Side-chain replacements in a minibinder against an Echinococcus dynein light chain

An isoleucine on a beta strand, with aromatic side chains nearby, marks the binding site on dynein light chain type 1 2 from Echinococcus. A helix rich in charged residues runs alongside it. The binder is a 67-residue miniprotein. Nothing here is measured: structures and binding outcomes are both computational predictions.

Target sequence: MSNNERFEWKLNDFDMGIKDIVIEALSINDDKLRIAEHIKEHADLLYGGPHHCIVGKDFYGVGTQEKWMQCRMGDLKVYLYKSPRWSS

Starting binder: MEEERKYYTYTFELSNGVVIEVSPSKEMLILFLADPEAAREYVRELAEQFGIDNFEIVGRRYLKEEE

In silico complex, binder last:
Amino acid sequence: MSNNERFEWKLNDFDMGIKDIVIEALSINDDKLRIAEHIKEHADLLYGGPHHCIVGKDFYGVGTQEKWMQCRMGDLKVYLYKSPRWSS
Amino acid sequence: MEEERKYYTYTFELSNGVVIEVSPSKEMLILFLADPEAAREYVRELAEQFGIDNFEIVGRRYLKEEE
Repeated sequence: MSNNERFEWKLNDFDMGIKDIVIEALSINDDKLRIAEHIKEHADLLYGGPHHCIVGKDFYGVGTQEKWMQCRMGDLKVYLYKSPRWSS
Repeated sequence: MEEERKYYTYTFELSNGVVIEVSPSKEMLILFLADPEAAREYVRELAEQFGIDNFEIVGRRYLKEEE
């Protein structure tokens, strides 16, 4: 029954709740800035922060972070990771 | 732990259409506000980790938001 909309997910140390956050952000916002803000703010609230979020195309992630996720939908890529440096 | 959960949010919009949403430490945020070049260097270092080059910073926002 899905609409053939394809989300490609890679999760490292995130639970499935992050998928709901990302899907909601993409559904209610058309603006990449608002998408990134939505995802970062909700991830910070749900999992404890801080998180950094990158939204766009033509970038690639180097999985050097311990907690990260990636979502691709068409040309759009979302990369979210937790910054360990700011938790001290 | 944190009573306000005050993560200072700094948003960079790049000319290639990529948006970077980060939370610098309070000390870093103060530095970014006092020295805009420091903010550019921070974004360049971060962007390099993700293979983003050939860009200009075309928009910046700094806000603490809690929702």

In the starting model, the binder's second strand pairs with the target strand carrying I54. Each candidate is made from, and compared with, the best design so far, called the parent sequence. All replacements are in the binder.

1. Is V18L+P24Q tolerated without loss of predicted affinity? V18, on the second strand, only grazes target I54 through K57 and F59, while loop residue P24 has no lasting target contact. Result: No, predicted affinity is lost. The candidate has no reliable bound arrangement, and the sparse original contacts do not explain why.

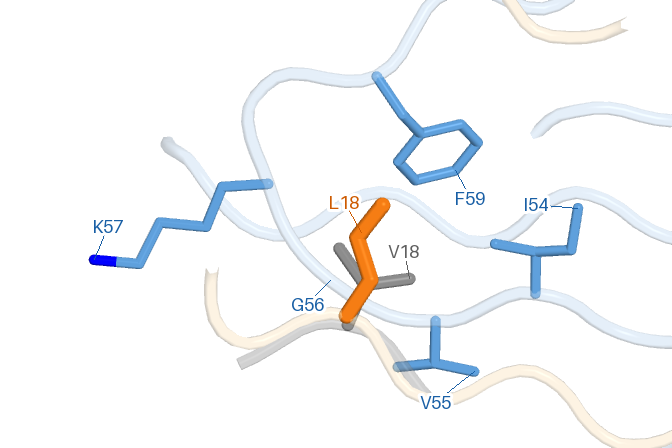
V18L near target I54, V55, G56, K57 and F59, with the old side chain gray, the new one orange and target residues blue. Here and below, any dashes link polar atoms that lie close in one sampled model; some don't hold up in repeat predictions, and the text doesn't count them.

2. What is R5E+E21D likely to do to binding? Loop residue R5 makes no steady contact. E21, on the second strand, lies against target A36, E37 and K40 and pairs with the C53 backbone. Result: Likely enhance it, and this becomes the parent sequence. D21 keeps the pairing and hydrogen bonds to the target E37 backbone, while binder Y8 and T9 gain bonds to the same helix. Less repulsion from E37 is a plausible reason, since E5 remains unengaged.

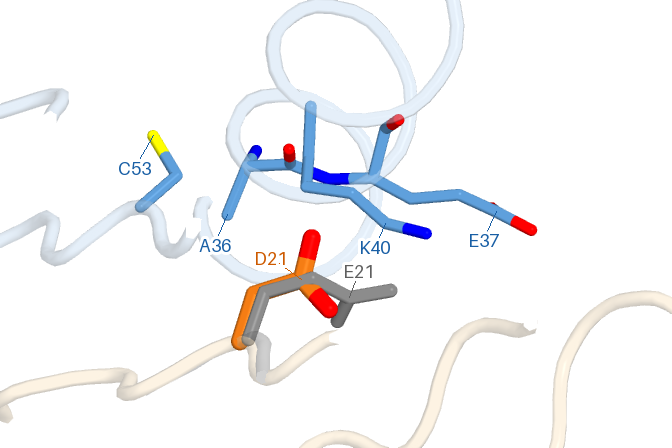
E21D beside target A36, E37, K40 and C53.

3. Does S23I+S25A leave predicted affinity intact? In the loop after the second strand, S23 touches target P50 and hydrogen bonds with K40, H51, H52 and W86. Binder S25 rests on target W86. Result: No, predicted affinity drops sharply. No dependable complex emerges. Isoleucine lacks serine's hydroxyl and may crowd this polar spot, though S25A could contribute.

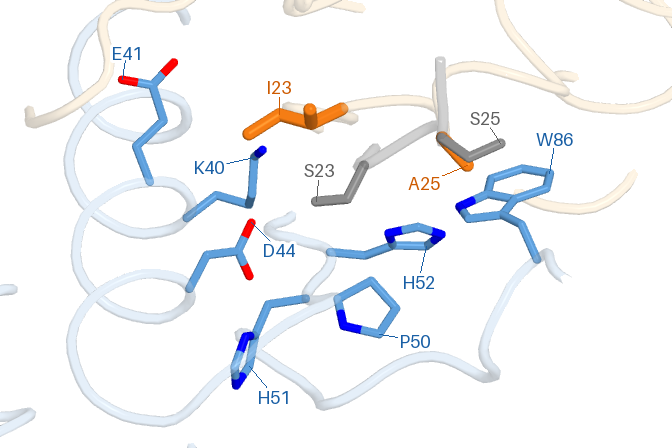
S23I+S25A, overlaid on the parent's pose, with target K40, E41, D44, P50, H51, H52 and W86.

4. Would dropping S23L+I52H from the panel mean missing a better binder? S23 bonds to target K40 and the H51 backbone, and loop residue I52 leans on target F59. Result: No, predicted binding declines steeply. The binder cannot be placed with confidence. Losing the serine hydroxyl and putting a more polar residue beside F59 could each be responsible.

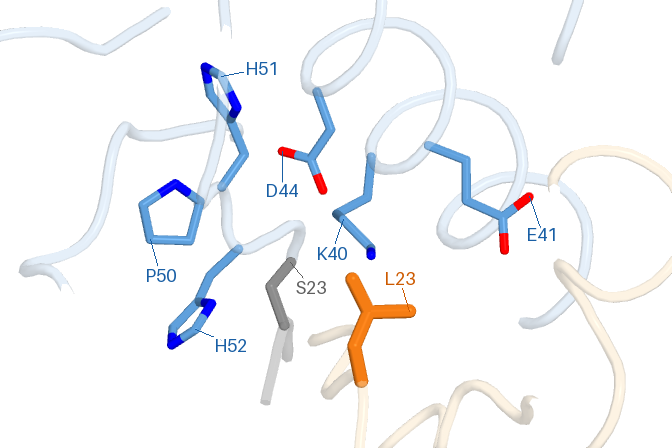
S23L, overlaid on the parent's pose, with target K40, E41, D44, P50, H51 and H52.

5. Does F50V+R61H sacrifice predicted binding strength? F50, on the second helix, nestles among target I54, F59, G61, Y79 and Y81. R61, on the third strand, touches target L33. Result: Yes, much of the predicted strength is sacrificed. The bound arrangement becomes uncertain. Valine is probably too short to fill the aromatic pocket, although R61H may share the blame.

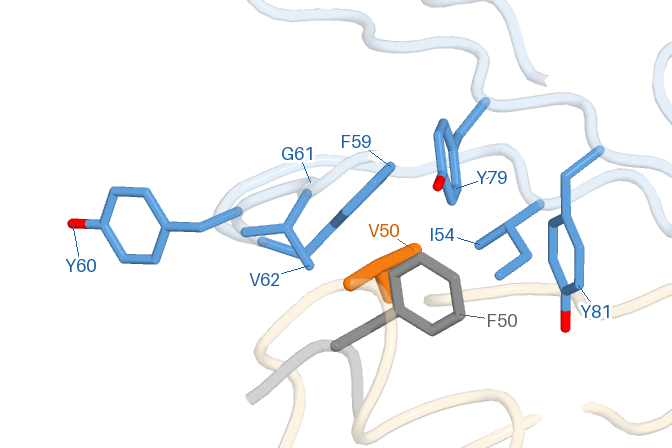
F50V among target I54, F59, Y60, G61, V62, Y79 and Y81.

6. Is V18I+D21V tolerated without loss of predicted affinity? V18 contacts target F59, and D21 sits against target A36, K40 and C53, bonding to the E37 backbone. Result: Yes, predicted affinity even improves, and both replacements carry forward. I18 stays on F59, and V21 lies against A36, E37 and K40 with strand pairing preserved. Valine's strand preference and lack of charge may outweigh the hydrogen bonds lost, including those of binder Y8 and T9.

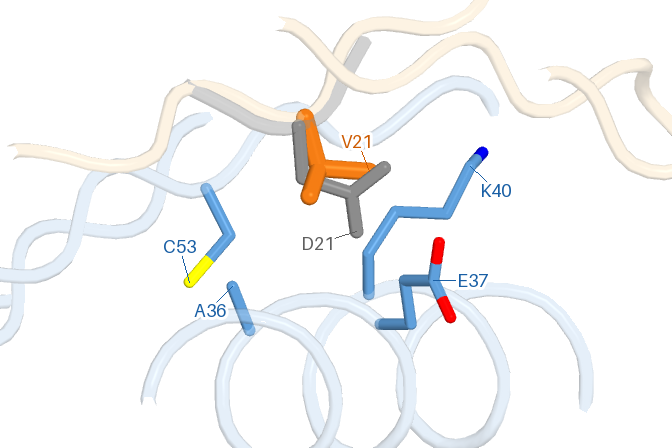
D21V beside target A36, E37, K40 and C53.

7. What is Y7S+G17Y likely to do to binding? Loop residue Y7 covers target D44, G49 and P50. G17, on the second strand, hydrogen bonds through its backbone to target K32. Result: Likely diminish it greatly. No trustworthy complex is found. Serine gives up the ring's packing, and tyrosine may not fit the space or backbone shape available to glycine.

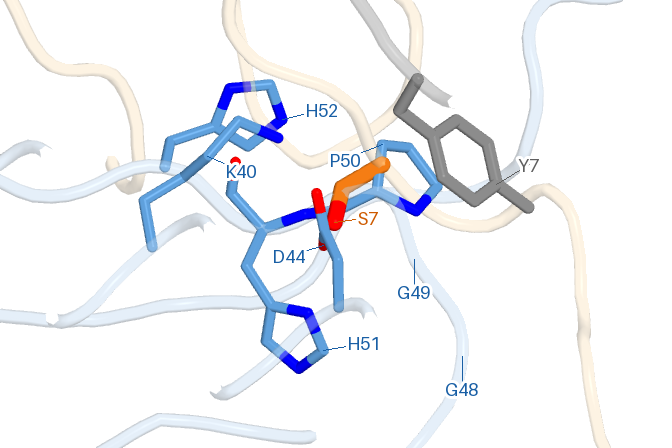
Y7S, overlaid on the parent's pose, with target K40, D44, G48, G49, P50, H51 and H52.

8. Does V21Q+F50L leave predicted affinity intact? V21 meets target A36, E37 and K40, and F50 meets target I54, G61, Y79 and Y81. Result: No, predicted affinity falls a long way. Q21 keeps valine's partners, but L50 loses G61 and Y81. This suggests an underfilled pocket, though the longer, polar glutamine may also carry a cost.

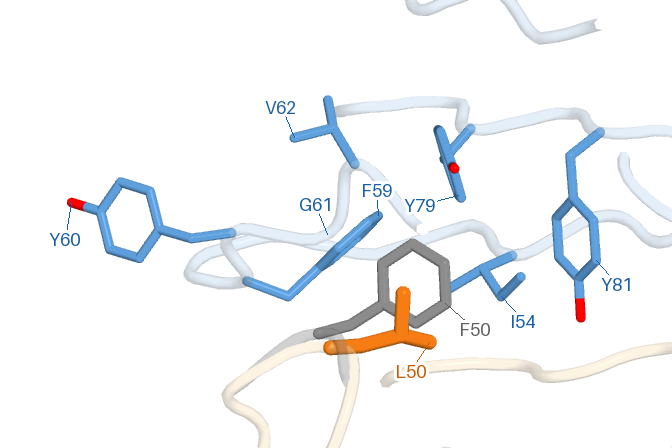
F50L among target I54, F59, Y60, G61, V62, Y79 and Y81.

9. Would leaving out V21E+S23T mean missing a better binder? V21 lies against target E37 and its helical neighbors, and S23 bonds to target K40. Result: No, predicted binding is far weaker. T23 retains serine's contacts, while E21 returns a negative charge to the vicinity of E37, which loses its bond with binder T11. Repulsion is the likelier cause, but threonine's extra methyl cannot be cleared.

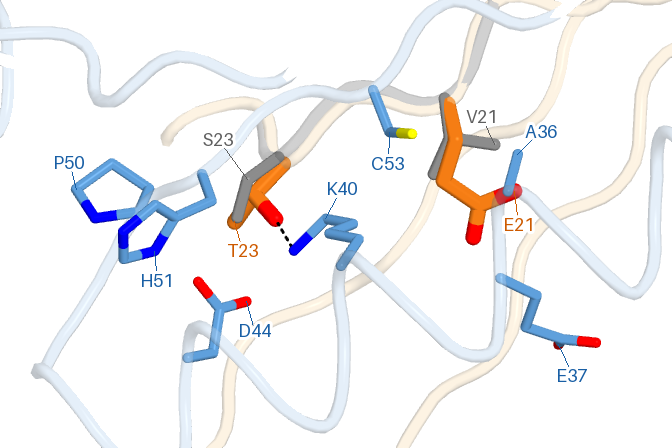
V21E+S23T with target A36, E37, K40, D44, P50, H51 and C53.

10. Does G17S+Q49L sacrifice predicted binding strength? The G17 backbone bonds to target K32, and Q49, on the second helix, merely brushes target Y60 and V62. Result: Yes, the computed loss is large. The binder finds no convincing placement. Together with candidate 7, this hints that position 17 needs glycine, although neither replacement there occurs alone.

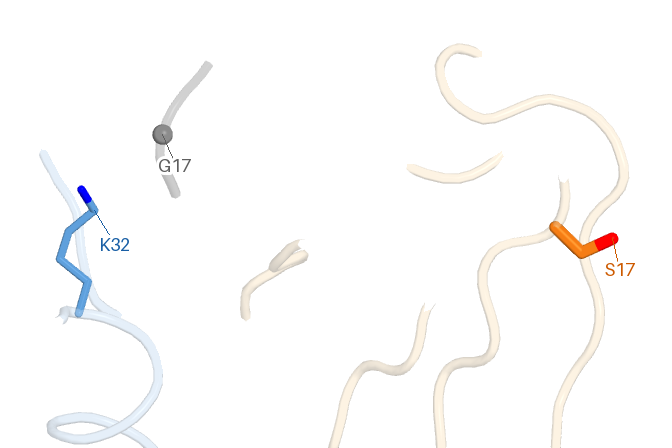
G17S, overlaid on the parent's pose, with target K32.

11. Is M1L+L46F tolerated without loss of predicted affinity? M1, at the binder's tip, has no stable contact, and L46, on the second helix, scarcely reaches target Y81. Result: Yes, predicted affinity improves, giving a new parent sequence. F46 presses on target I54 and Y81, and binder Y8 and T9 regain their bonds to the target helix. L1 stays free, so the ring may be helping, but its share is not isolated.

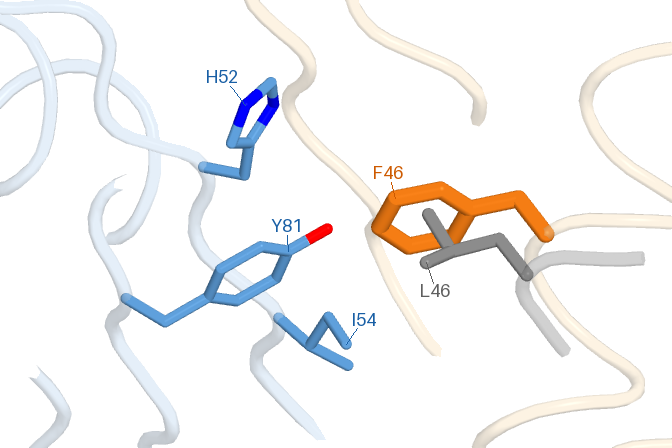
L46F beside target H52, I54 and Y81.

12. What is S25N+F46L likely to do to binding? S25 now lacks a steady partner, while F46 touches target I54 and Y81. Result: Likely nothing, so the parent sequence stays. L46 makes only glancing contact, but binder N25 and Y42 settle on target W86, and Y42 bonds to target H52. These gains may compensate, or the ring may matter less than candidate 11 suggests.

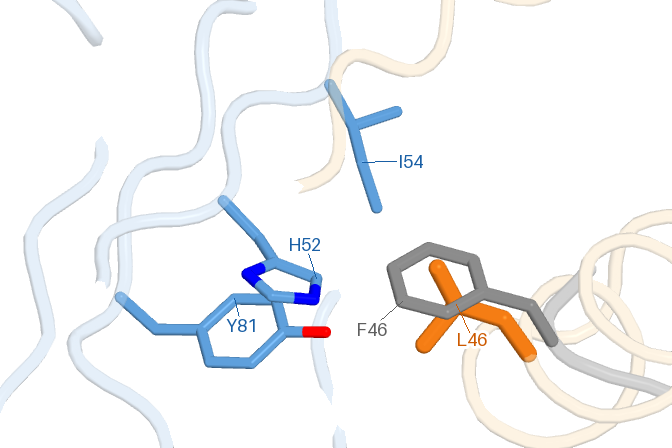
F46L beside target H52, I54 and Y81.

13. Does M28R+E48A leave predicted affinity unchanged? Neither M28, on the first helix, nor E48, on the second, engages the target consistently. Result: No, predicted affinity actually increases, and this becomes the parent sequence. R28 hydrogen bonds to the backbone of target S87 and S88, while A48 stays out of contact. The long, positive arginine plausibly helps by securing the target's C-terminal tail.

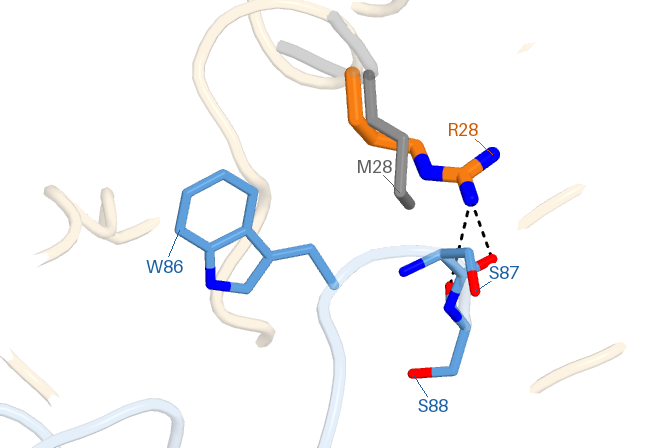
M28R with target W86, S87 and S88.

14. Would discarding Y7P+E27R mean missing a better binder? Y7 rests on target G49, P50 and W86 and bonds to W86. E27, on the first helix, has no regular target partner. Result: No, predicted binding declines severely. No reliable pose remains. Proline removes the aromatic ring and the charge reversal might disturb the binder indirectly, but this pair cannot separate those effects.

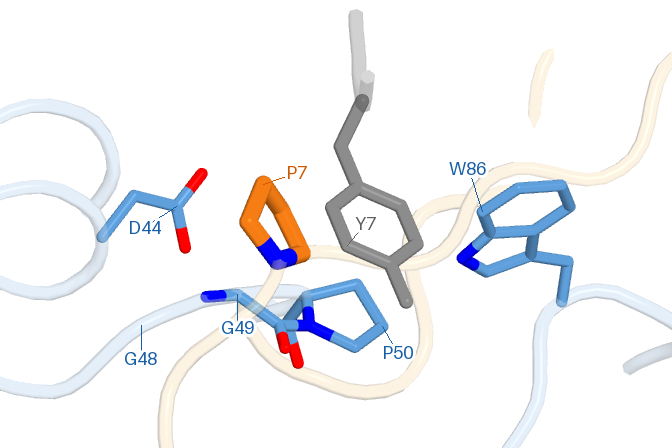
Y7P, overlaid on the parent's pose, with target D44, G48, G49, P50 and W86.

15. Does T9K+E13L sacrifice predicted binding strength? Loop residue T9 hydrogen bonds to target K40 and E41, and E13, on the first strand, touches target L33. Result: Yes, predicted strength is sacrificed. K9 forms a salt bridge with E41, but L13 leaves L33, and binder positions 8 and 9 no longer bond to K40. The new charge pair apparently fails to repay these losses.

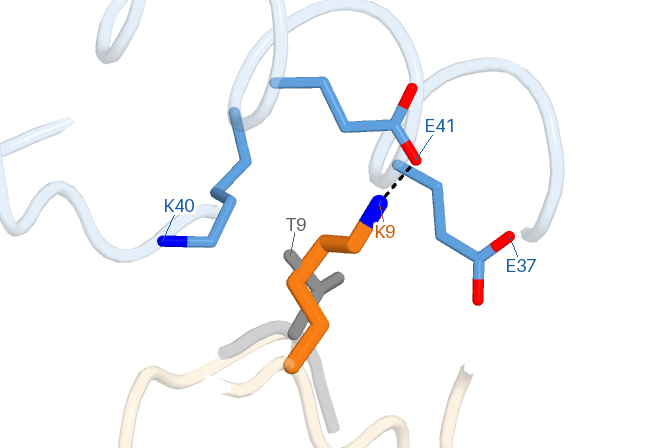
T9K beside target E37, K40 and E41.

16. Is E13R+S23L tolerated without loss of predicted affinity? E13 contacts target L33, and S23 touches target P50 and bonds to K40 and H52. Result: No, a great deal of predicted affinity is lost. The complex is poorly defined, as in the other candidates with a bulky hydrophobic residue at position 23, which points toward S23L.

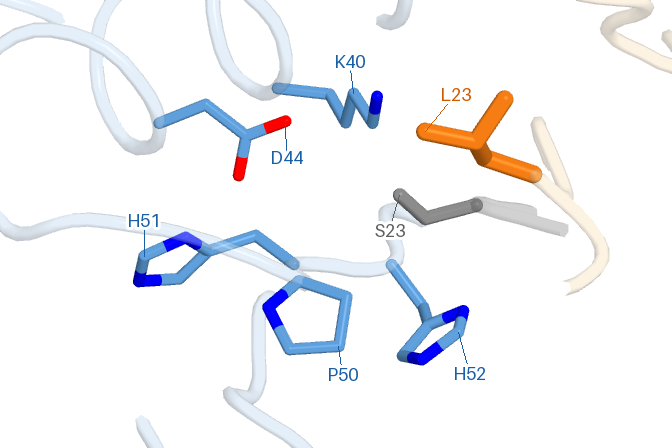
S23L, overlaid on the parent's pose, with target K40, D44, P50, H51 and H52.

17. What is Y7F+F46L likely to do to binding? Y7 covers target G49 and P50 and bonds to W86, while F46 contacts target H52, I54 and Y81. Result: Likely nothing, and the parent sequence is retained. F7 trades W86 for target R85 and S88, and L46 only skims I54 and Y81. Neither the Y7 hydroxyl nor the F46 ring appears essential.

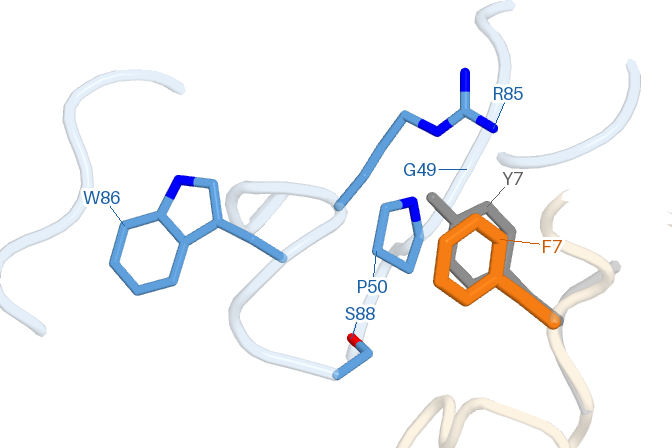
Y7F with target G49, P50, R85, W86 and S88.

18. Does V19Y+L63N leave predicted affinity intact? V19, on the second strand, lies against target K32 and L33 and pairs with V55. Loop residue L63 rests on target E37 and E41. Result: No, predicted affinity drops heavily. Y19 keeps valine's partners, but N63 hardly reaches E37, and binder Y8 and T9 lose their bonds to the target helix. Tyrosine's bulk may shift the binder, or the lost leucine packing may loosen it.

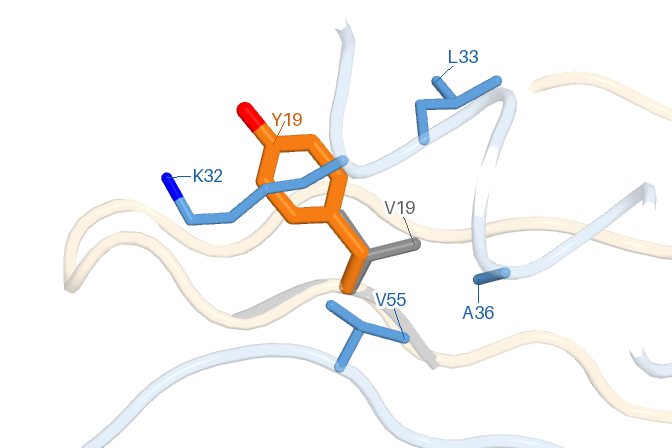
V19Y beside target K32, L33, A36 and V55.

19. Would omitting Y7P+F46Y mean missing a better binder? Y7 sits on target G49, P50 and W86, and F46 on target H52, I54 and Y81. Result: No, it is predicted to bind about the same, and the parent sequence stands. P7 touches target D44, and Y46 hydrogen bonds to Y81. Since proline is tolerated here, E27R becomes the stronger suspect in candidate 14, though contacts do not explain why.

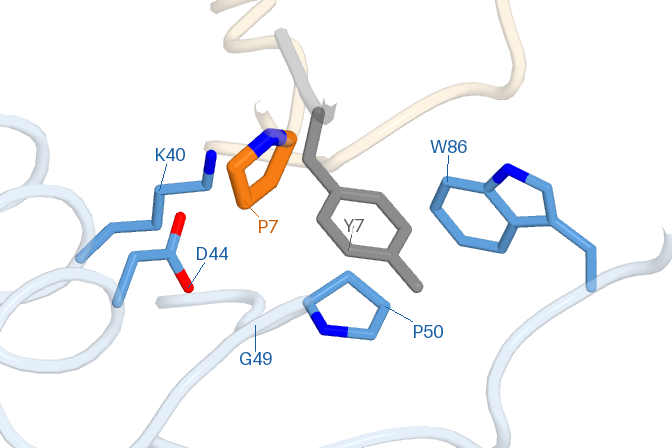
Y7P with target K40, D44, G49, P50 and W86.

The best design overall is candidate 13, which is predicted to bind far better than the start and has a confidently modelled interface. It differs from the starting binder by M1L+R5E+V18I+E21V+M28R+L46F+E48A.

Final binder: LEEEEKYYTYTFELSNGIVIVVSPSKERLILFLADPEAAREYVREFAAQFGIDNFEIVGRRYLKEEE

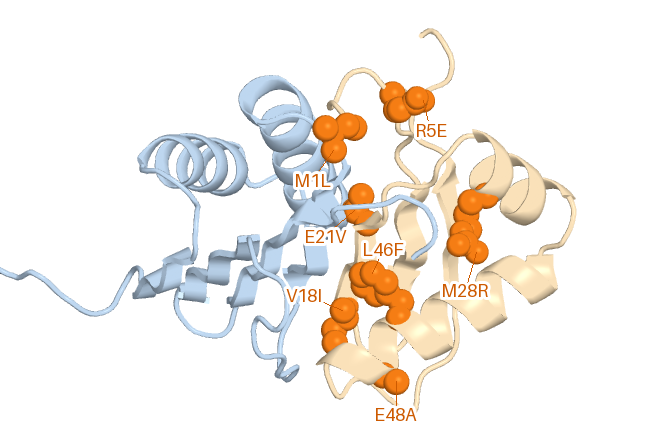
The final complex, with the target pale blue, the binder pale orange and side chains that differ from the start as orange spheres.

The predictions favor a binder strand whose positions 19 and 21 pair with the backbones of target V55 and C53. Compact valines suit both. At position 21, valine appears preferable to aspartate, and aspartate to glutamate, whose charge comes close to target E37. They also favor glycine at binder position 17 and a small, hydrogen-bonding serine at 23, beside target K40. Because replacements come in pairs, these preferences are inferences.

Beyond the strand, the predictions favor binder F50 in the pocket formed by target I54, Y79 and Y81, isoleucines at 18 and 52 against target F59, T9 bonded to the target helix, and R28 reaching the target's tail. Binder positions 7 and 46 are more forgiving. The changes to avoid are a smaller aliphatic residue at 50, a bulky hydrophobic one at 23, a long polar or acidic one at 21, and probably a side chain at 17, a large ring at 19 or arginine at 27.